# Trying substitutions in a nanobody against oligo-1,6-glucosidase

The target is oligo-1,6-glucosidase from a bioreactor metagenome, possibly just one domain: MSHYKHLIRLRKAQPVYAEGTFELILKNHPQVFAYLRKSDTKQVLVLTNLSRNPCQVDLPTRVANKKWQLLSTNTADMPAVAKRLQMQPYDAWVFEEIG

The binder starts as this nanobody: QVQLQESGGGLEQPGGSLRLSCATSGVISSLDIIGWYRQAPGKQRELVATFLLGDIIYYADFVEGRFTISRDNAKNTVYLQMNGLRPEDTAVYYCHAMDVSLPPVRLFEYWGQGTQVTVSS

Predicted starting complex, target first:
């Protein structure tokens, strides 16, 4: 409880994670829910395959051309950002912009 | 650590209704994802319905308007109202949540223990 409550408070205080700092991407993709969390200095990219089926994802060029570091995933694989990605069922990946 | 606790499962007739509840130990309005999956025997776990980034709602195609996800932020509880139940809805229903936290930026994924829904003739 206290650890999670503390993280929630920090999240609300950080510009990247404040409501209204999200940008949805891939809005028309039938399987993938994806978004950027933005601040003046950093971006976080979150990609989730909401489907039981594997899928391919074509990222917008402006997102794909940035440098990203994998921060967290719910899979054993070590995915990296590319223009075209392959996601397995229910994959969730979190990347932070570097540089 | 977020705990998710489901209730409300049971045995119903085809066409009947059930309301599932998922009580959370965290603040549900701050979770990136909170919703429901199901798993029938011998099948893969599949998404049923979920809240995304607070207010966006996603339903799997098989729901066909029969189920409604809702929440009570003051009680930190998410609900699944299941109407028009069919035998193929028989499954264990799991509450699921994801949170992207700071610092450091990490993905946390949480699952409840599940509640059995059985629809028989």
């Amino acid at each position: 409880m206290s650890h999670y409550k503390h993280l929630i408070r920090l999240r609300k205080a950080q510009p990247v994670y404040a409501e209204g700092t999200f940008e949805l991407i891939l809005k028309n993709h039938p399987q993938v829910f994806a978004y950027l969390r933005k601040s003046d200095t950093k971006q976080v990219l979150v990609l989730t395959n909401l489907s039981r089926n594997p899928c391919q994802v074509d990222l917008p060029t402006r997102v794909a051309n940035k440098k990203w570091q994998l921060l967290s995933t719910n899979t054993a694989d070590m995915p990296a950002v590319a223009k075209r990605l392959q996601m397995q069922p229910y994959d969730a990946w979190v990347f932070e912009e570097i540089g | 650590q977020v705990q998710l606790q489901e209730s409300g499962g049971g045995l119903e007739q085809p066409g009947g209704s059930l309301r599932l509840s998922c009580a959370t130990s965290g603040v549900i309005s701050s979770l990136d994802i909170i919703g429901w999956y199901r798993q029938a025997p011998g099948k893969q776990r599949e998404l049923v319905a979920t809240f995304l980034l607070g207010d966006i709602i996603y339903y799997a195609d098989f729901v066909e308007g029969r189920f409604t996800i809702s929440r009570d932020n003051a009680k930190n509880t998410v609900y699944l109202q299941m109407n028009g139940l069919r035998p193929e809805d028989t499954a264990v229903y799991y509450c699921h949540a994801m949170d992207v936290s700071l610092p450091p930026v990490r993905l946390f994924e949480y699952w409840g223990q599940g509640t059995q829904v059985t629809v028989s003739s």

The site spans target strands carrying Phe33, Tyr35, Arg37, Val44 and Tyr90, plus neighbouring loops. All three binder CDR loops and part of the framework touch it. Numbering is sequential along each chain, not an antibody scheme.

Every structure and binding effect here is computed, not measured. Each trial modifies the template, meaning the best design so far.

## p.Asp32Asn and p.Ile33Phe

What does this CDR1 pair do to binding?

Prediction: little changes. The pose shifts, and binder Asn32 keeps the hydrogen bond to target Tyr35 but, being uncharged, loses the salt bridge to Arg37. Binder Phe33 gains packing against target Thr48 and Leu50, which may compensate. The template stays.

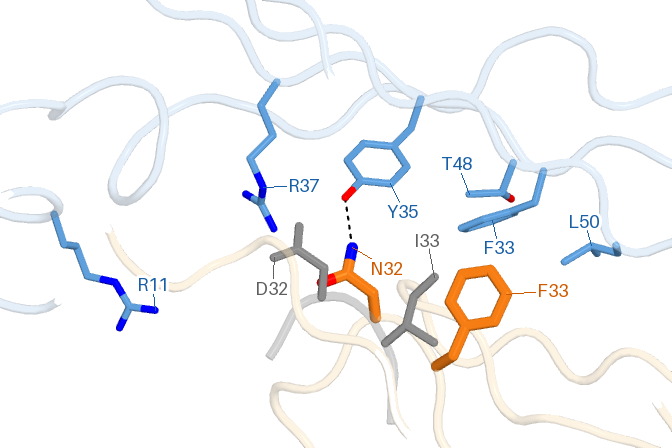
Substitutions p.Asp32Asn and p.Ile33Phe near target Tyr35, Arg37, Thr48 and Leu50, with old side chains gray, new ones orange and target residues blue. Here and below, any dashes link polar atoms that lie close in one sampled model; a bond that most other predictions lack is treated as absent in the text.

## p.Leu52Ile

Where does this CDR2 variant land relative to the template?

Prediction: far below it. Binder Leu52 rests against target Phe33, whereas the variant finds no reliable pose. Isoleucine branches right beside the backbone, which may crowd this position.

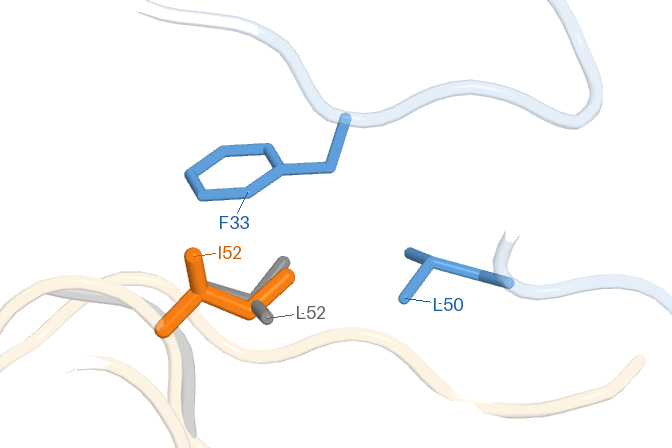
Substitution p.Leu52Ile, overlaid on the template's pose, near target Phe33 and Leu50.

## p.Gly26Ser and p.Asp32Gly

How does this CDR1 variant bind?

Prediction: much more weakly, with no dependable pose. Binder Gly26 has no lasting target contact, but glycine at 32 cannot reproduce aspartate's bonds to target Tyr35 and Arg37. That is a plausible cause, though neither substitution is tested alone.

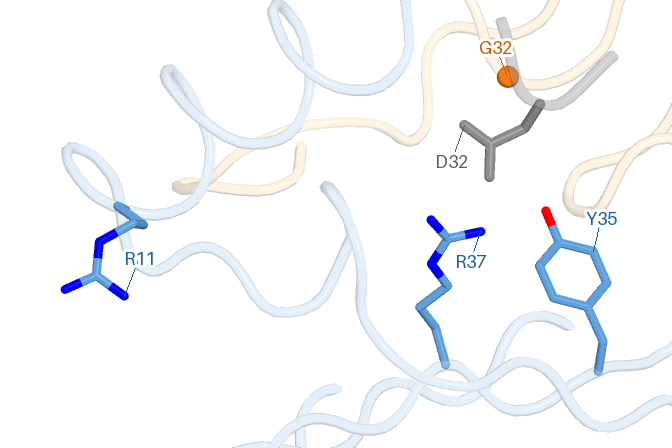
Substitution p.Asp32Gly near target Arg11, Tyr35 and Arg37.

## p.Pro103Arg

What should we expect from this CDR3 substitution?

Prediction: stronger binding. Binder Pro103 only grazes target Leu7, while arginine forms a salt bridge with Glu19, a likely source of the gain. The pose shifts: binder Val100 reaches target Val46, and binder Leu102 leaves target Tyr17 and makes a backbone hydrogen bond to Lys42. This becomes the template.

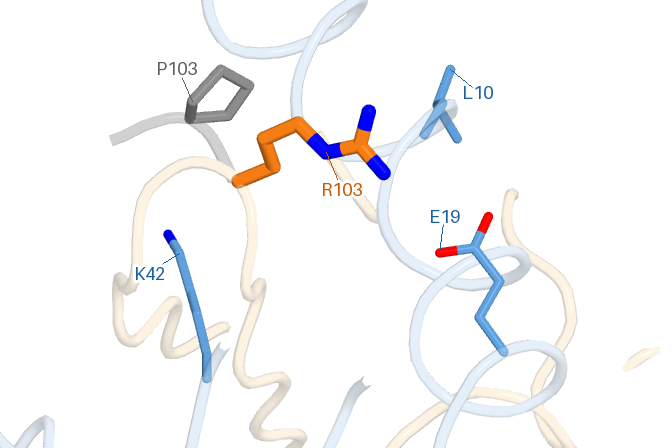
Substitution p.Pro103Arg near target Glu19 and Lys42.

## p.Asp32Tyr and p.Leu102His

Does this pair enhance affinity, reduce it or leave it alone?

Prediction: it sharply reduces affinity, and no convincing pose emerges. The binder gives up the acid that pairs with target Arg37 and the leucine lying against target Val44. Either the bulky tyrosine or the more polar histidine could be responsible.

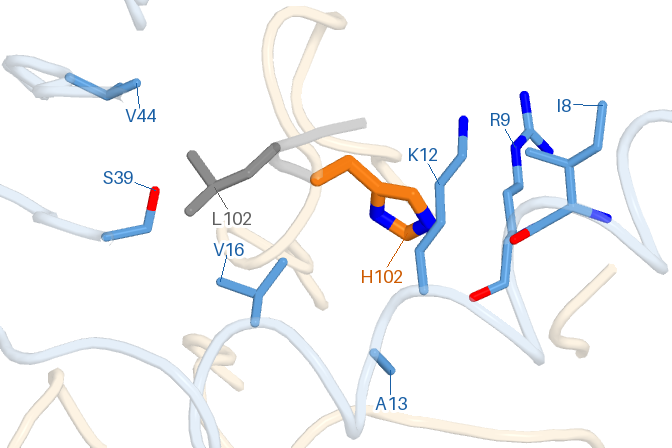
Substitution p.Leu102His, overlaid on the template's pose, near target Val16, Ser39 and Val44.

## p.Val105Met and p.Phe108Tyr

Does this CDR3 variant gain or lose affinity?

Prediction: it loses a great deal. Binder Met105 keeps valine's contacts with target Val44 and Leu71 and adds Lys42 and Glu96; position 108 makes no stable contact either way. But the pose shifts, breaking the binder's bonds to target Glu19 and Lys42. The longer methionine may displace the loop, though tyrosine could contribute.

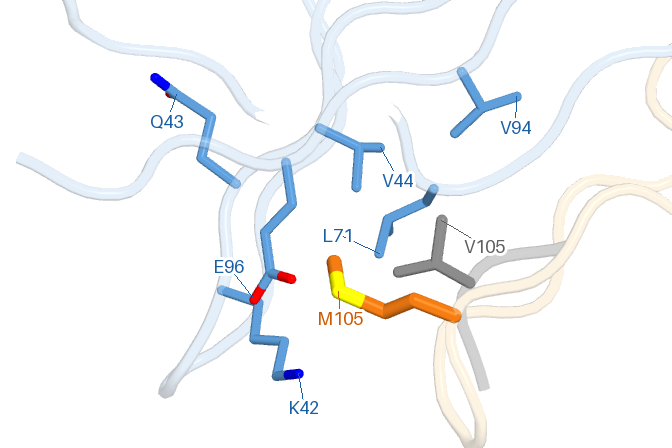
Substitution p.Val105Met near target Lys42, Val44, Leu71 and Glu96.

## p.Ile56Arg and p.Asp99Ala

What do these CDR2 and CDR3 substitutions do to binding?

Prediction: they enhance it. Binder Ile56 only brushes target Leu24 and Phe33; arginine's long chain lies against Leu24 and hydrogen-bonds to the Lys27 backbone. Binder Asp99, now without a steady partner, becomes an alanine that meets target Tyr17. Either could help, and both join the template.

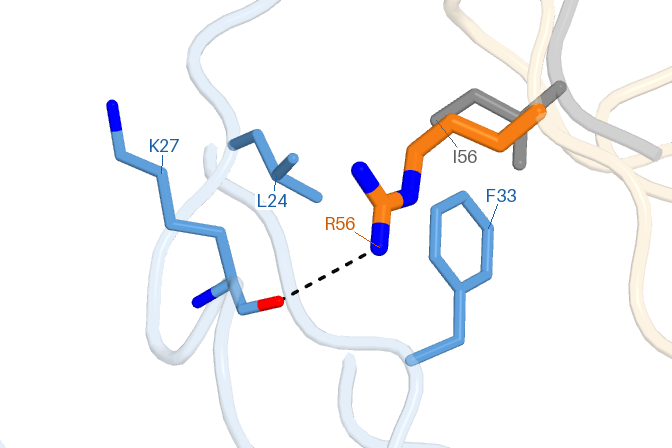
Substitution p.Ile56Arg near target Leu24, Lys27 and Phe33.

## p.Ile33Leu and p.Val105Ile

Where does this pair land against the template?

Prediction: above it. Binder Leu33 keeps the contact with target Phe33 and adds Leu50. Binder Ile105 adds target Lys42 to valine's current partners, Val44, Leu71 and Glu96. Meanwhile, binder Met98 moves from target Ala92 to Thr48. These modest hydrophobic adjustments may fill the interface better, and both carry forward.

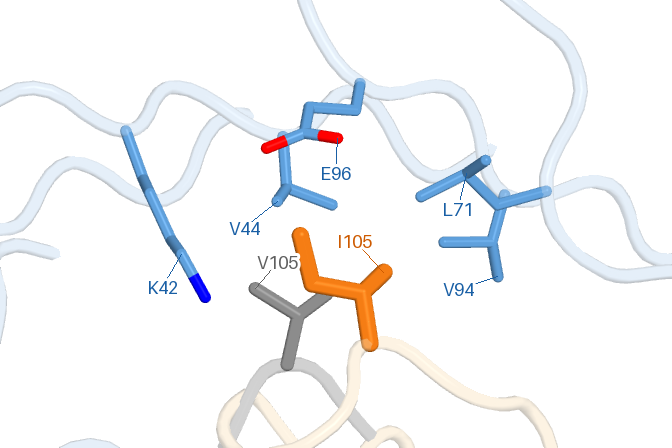
Substitution p.Val105Ile near target Lys42, Val44, Leu71 and Glu96.

## p.Leu52Gly

How does the binder fare without this CDR2 side chain?

Prediction: it binds about as well, so the template stays. Leucine's packing against target Phe33 and Leu50 mostly disappears, but the pose shifts, bringing binder Tyr58 onto target Phe33 and binder Arg56 against target Lys27. Position 52 apparently tolerates a gap better than isoleucine's shape.

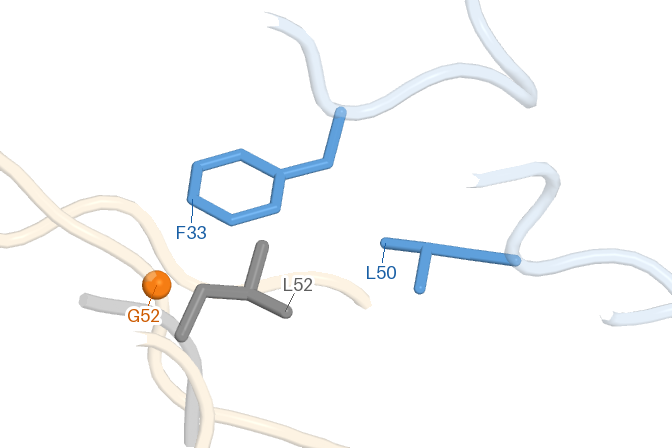
Substitution p.Leu52Gly near target Phe33 and Leu50.

## p.Leu53Ile and p.Leu102Ile

What should we expect from these two isoleucines?

Prediction: much weaker binding. Binder position 53 still meets target Phe22, Phe33 and Tyr35, while position 102 keeps target Arg37 but trades Val44 for Ser39. Binder Leu33 also loses target Leu50. Branching near the backbone may fit poorly at either position.

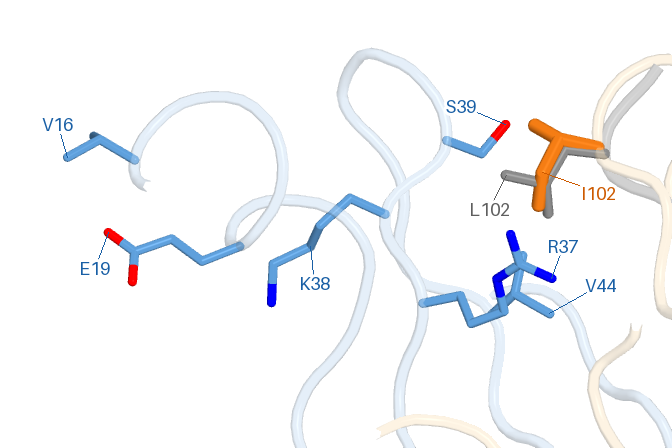
Substitution p.Leu102Ile near target Arg37, Ser39 and Val44.

## p.Leu53Val

Is this substitution affinity-enhancing, affinity-reducing or neutral?

Prediction: affinity-reducing. Binder Val53 touches the same three target aromatics as leucine, though binder Leu33 slips off target Leu50. Valine shares isoleucine's early branch, suggesting that leucine's shape suits this cluster better.

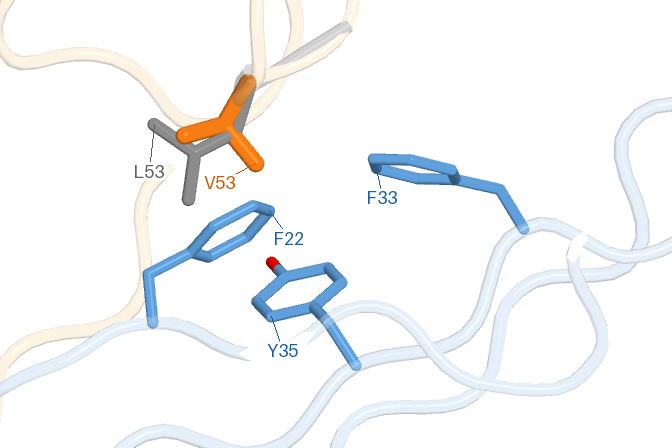
Substitution p.Leu53Val near target Phe22, Phe33 and Tyr35, with the old binder overlaid on the new pose.

## p.Tyr58Leu

Does this CDR2 variant gain or lose affinity?

Prediction: it loses affinity. Binder Tyr58 sits against target Leu50, which leucine scarcely reaches. The pose shifts, and binder Leu47 loses its packing and backbone hydrogen bond with target Tyr90, although binder Arg45 gains a backbone bond there. A flat ring may help seat this edge.

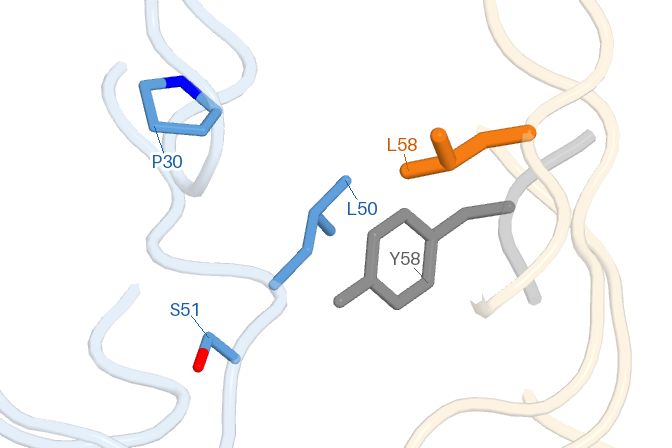
Substitution p.Tyr58Leu near target Pro30, Leu50 and Ser51.

## p.Asp55Thr

What does this CDR2 substitution do to binding?

Prediction: it weakens it. Neither residue at binder position 55 holds a target contact, yet binder Leu33 loses target Phe33 and Leu50. The effect is presumably indirect, perhaps through loop shape.

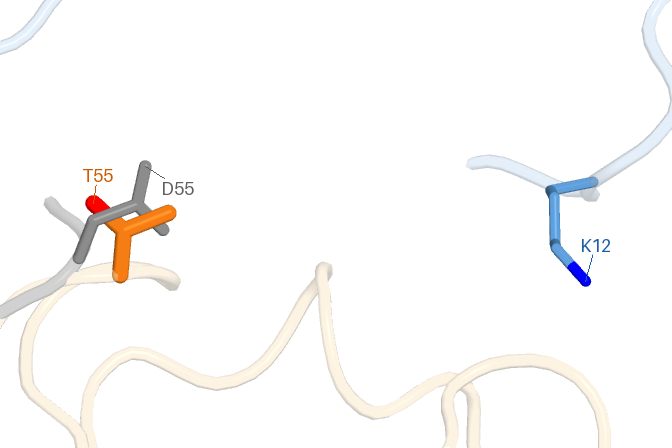
Substitution p.Asp55Thr shown with target Lys12.

## p.Asp55Gly

Where does glycine at this position land?

Prediction: above the template, which it replaces. The contacts do not explain why: glycine makes no lasting ones, and binder Leu107 loses target Thr73. The loop may favor a backbone turn that is easy for glycine and awkward for threonine.

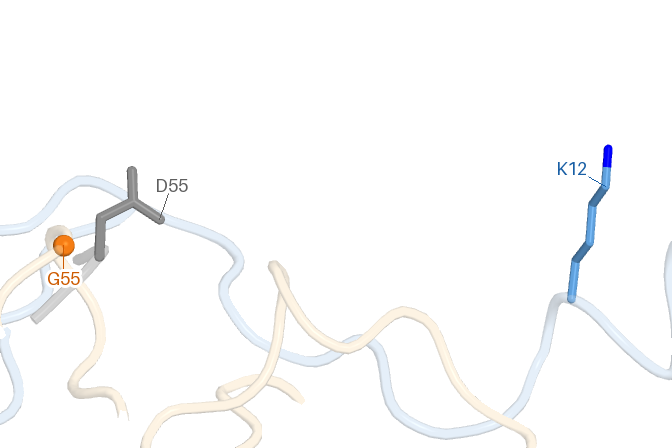
Substitution p.Asp55Gly shown with target Lys12.

## p.Ser101Met and p.Glu109Lys

How does this CDR3 variant bind?

Prediction: far more weakly. Binder Met101 loses serine's faint contact with target Pro15 and Val16, and binder Lys109 lacks glutamate's hydrogen bond to target Asn74. Binder Arg103 gains a salt bridge with target Asp40, but binder Leu33, Leu53 and Leu102 each lose a contact. The charge reversal is a suspect, though it is not isolated.

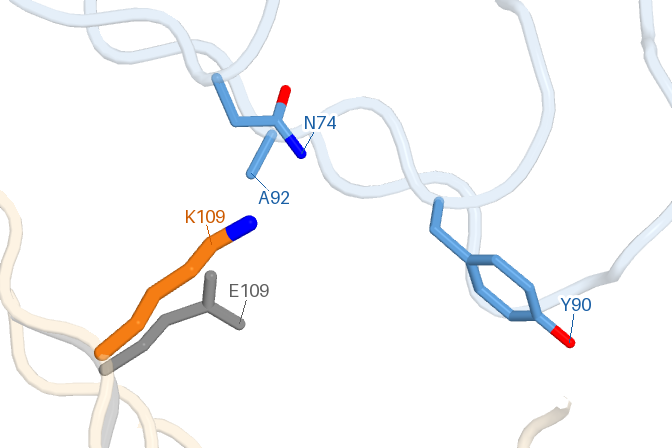
Substitution p.Glu109Lys near target Asn74, Tyr90 and Ala92.

## p.Tyr58His

What should we expect from histidine here?

Prediction: roughly unchanged binding, and the template stays. Binder His58 rests on target Leu50 as tyrosine does. Alongside the leucine result, this suggests that the ring matters more than the hydroxyl.

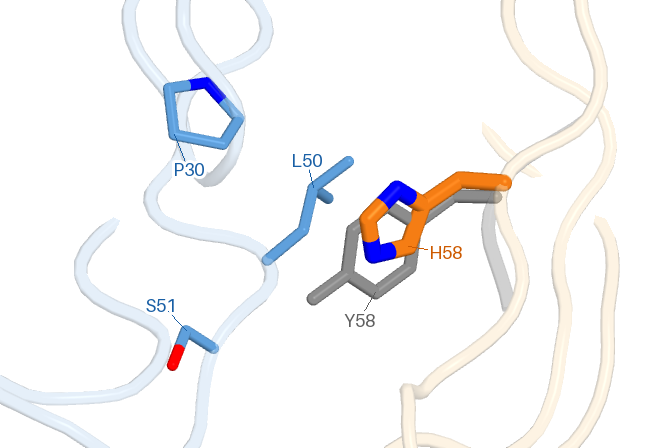
Substitution p.Tyr58His near target Pro30, Leu50 and Ser51.

## p.Ser30Gly and p.Ser101Gly

Does this pair enhance affinity, reduce it or leave it alone?

Prediction: it is about neutral, and is not adopted. Binder position 30 skims target Tyr17 and Ala18 before and after, while position 101 stays loosely beside target Val16. Neither serine seems to contribute much.

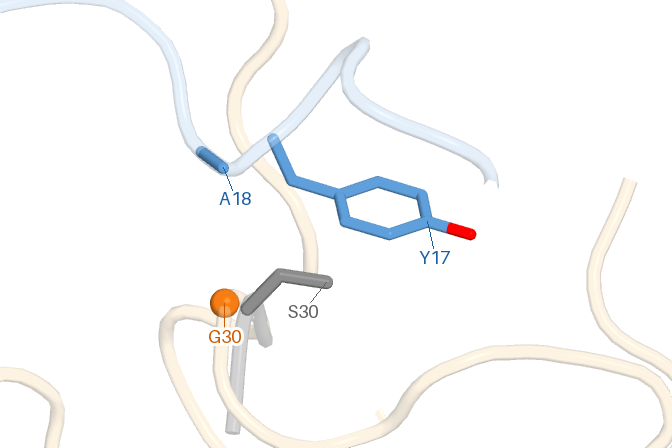
Substitution p.Ser30Gly near target Tyr17 and Ala18.

## p.Ser30Gly and p.Leu33Gln

Does this CDR1 variant gain or lose affinity?

Prediction: neither, so the template stays. Binder Gly30 remains peripheral, while binder Gln33 exchanges leucine's packing on target Phe33 and Leu50 for a hydrogen bond to Thr48. That bond and new packing at target Tyr17, Thr73 and Ala92 may offset the loss.

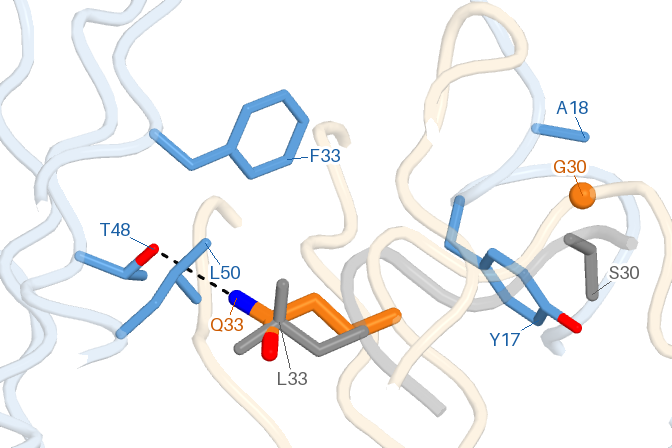
Substitutions p.Leu33Gln and p.Ser30Gly near target Tyr17, Phe33, Thr48 and Leu50.

## What this target wants from a binder

The best design overall has this sequence: QVQLQESGGGLEQPGGSLRLSCATSGVISSLDLIGWYRQAPGKQRELVATFLLGGRIYYADFVEGRFTISRDNAKNTVYLQMNGLRPEDTAVYYCHAMAVSLRPIRLFEYWGQGTQVTVSS

It carries p.Ile33Leu, p.Asp55Gly, p.Ile56Arg, p.Asp99Ala, p.Pro103Arg and p.Val105Ile. It is predicted to bind far better than the starting nanobody, with a confidently modelled interface.

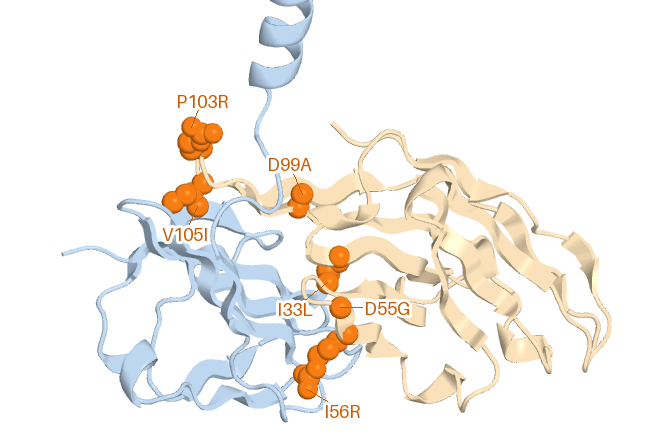
The final complex, with the target pale blue, the binder pale orange and side chains that differ from the start as orange spheres.

The predictions favor hydrophobic packing in two areas. Around target Phe22, Phe33 and Leu50, they favor binder Leu53 and a ring at 58, with leucine at 33 and 52 serving well but proving replaceable. Around target Val44, Leu71 and Val94, binder Val100, Leu102, Ile105 and Leu107 supply the packing. Framework residues Tyr37 and Leu47 hold target Tyr90.

Polar partners complete the modelled interface: binder Arg103 with target Glu19, binder Asp32 with target Tyr35 and Arg37, binder Arg56 with the target Lys27 backbone, and binder Glu109 with target Asn74. Glycine is favored at binder position 55 despite making no steady contact.

The predictions argue against binder Ile52, Val53, Thr55 and Leu58. Glycine or tyrosine at 32, isoleucine at 53, histidine or isoleucine at 102, methionine at 105 and lysine at 109 also warrant caution, though each is tested only alongside another substitution.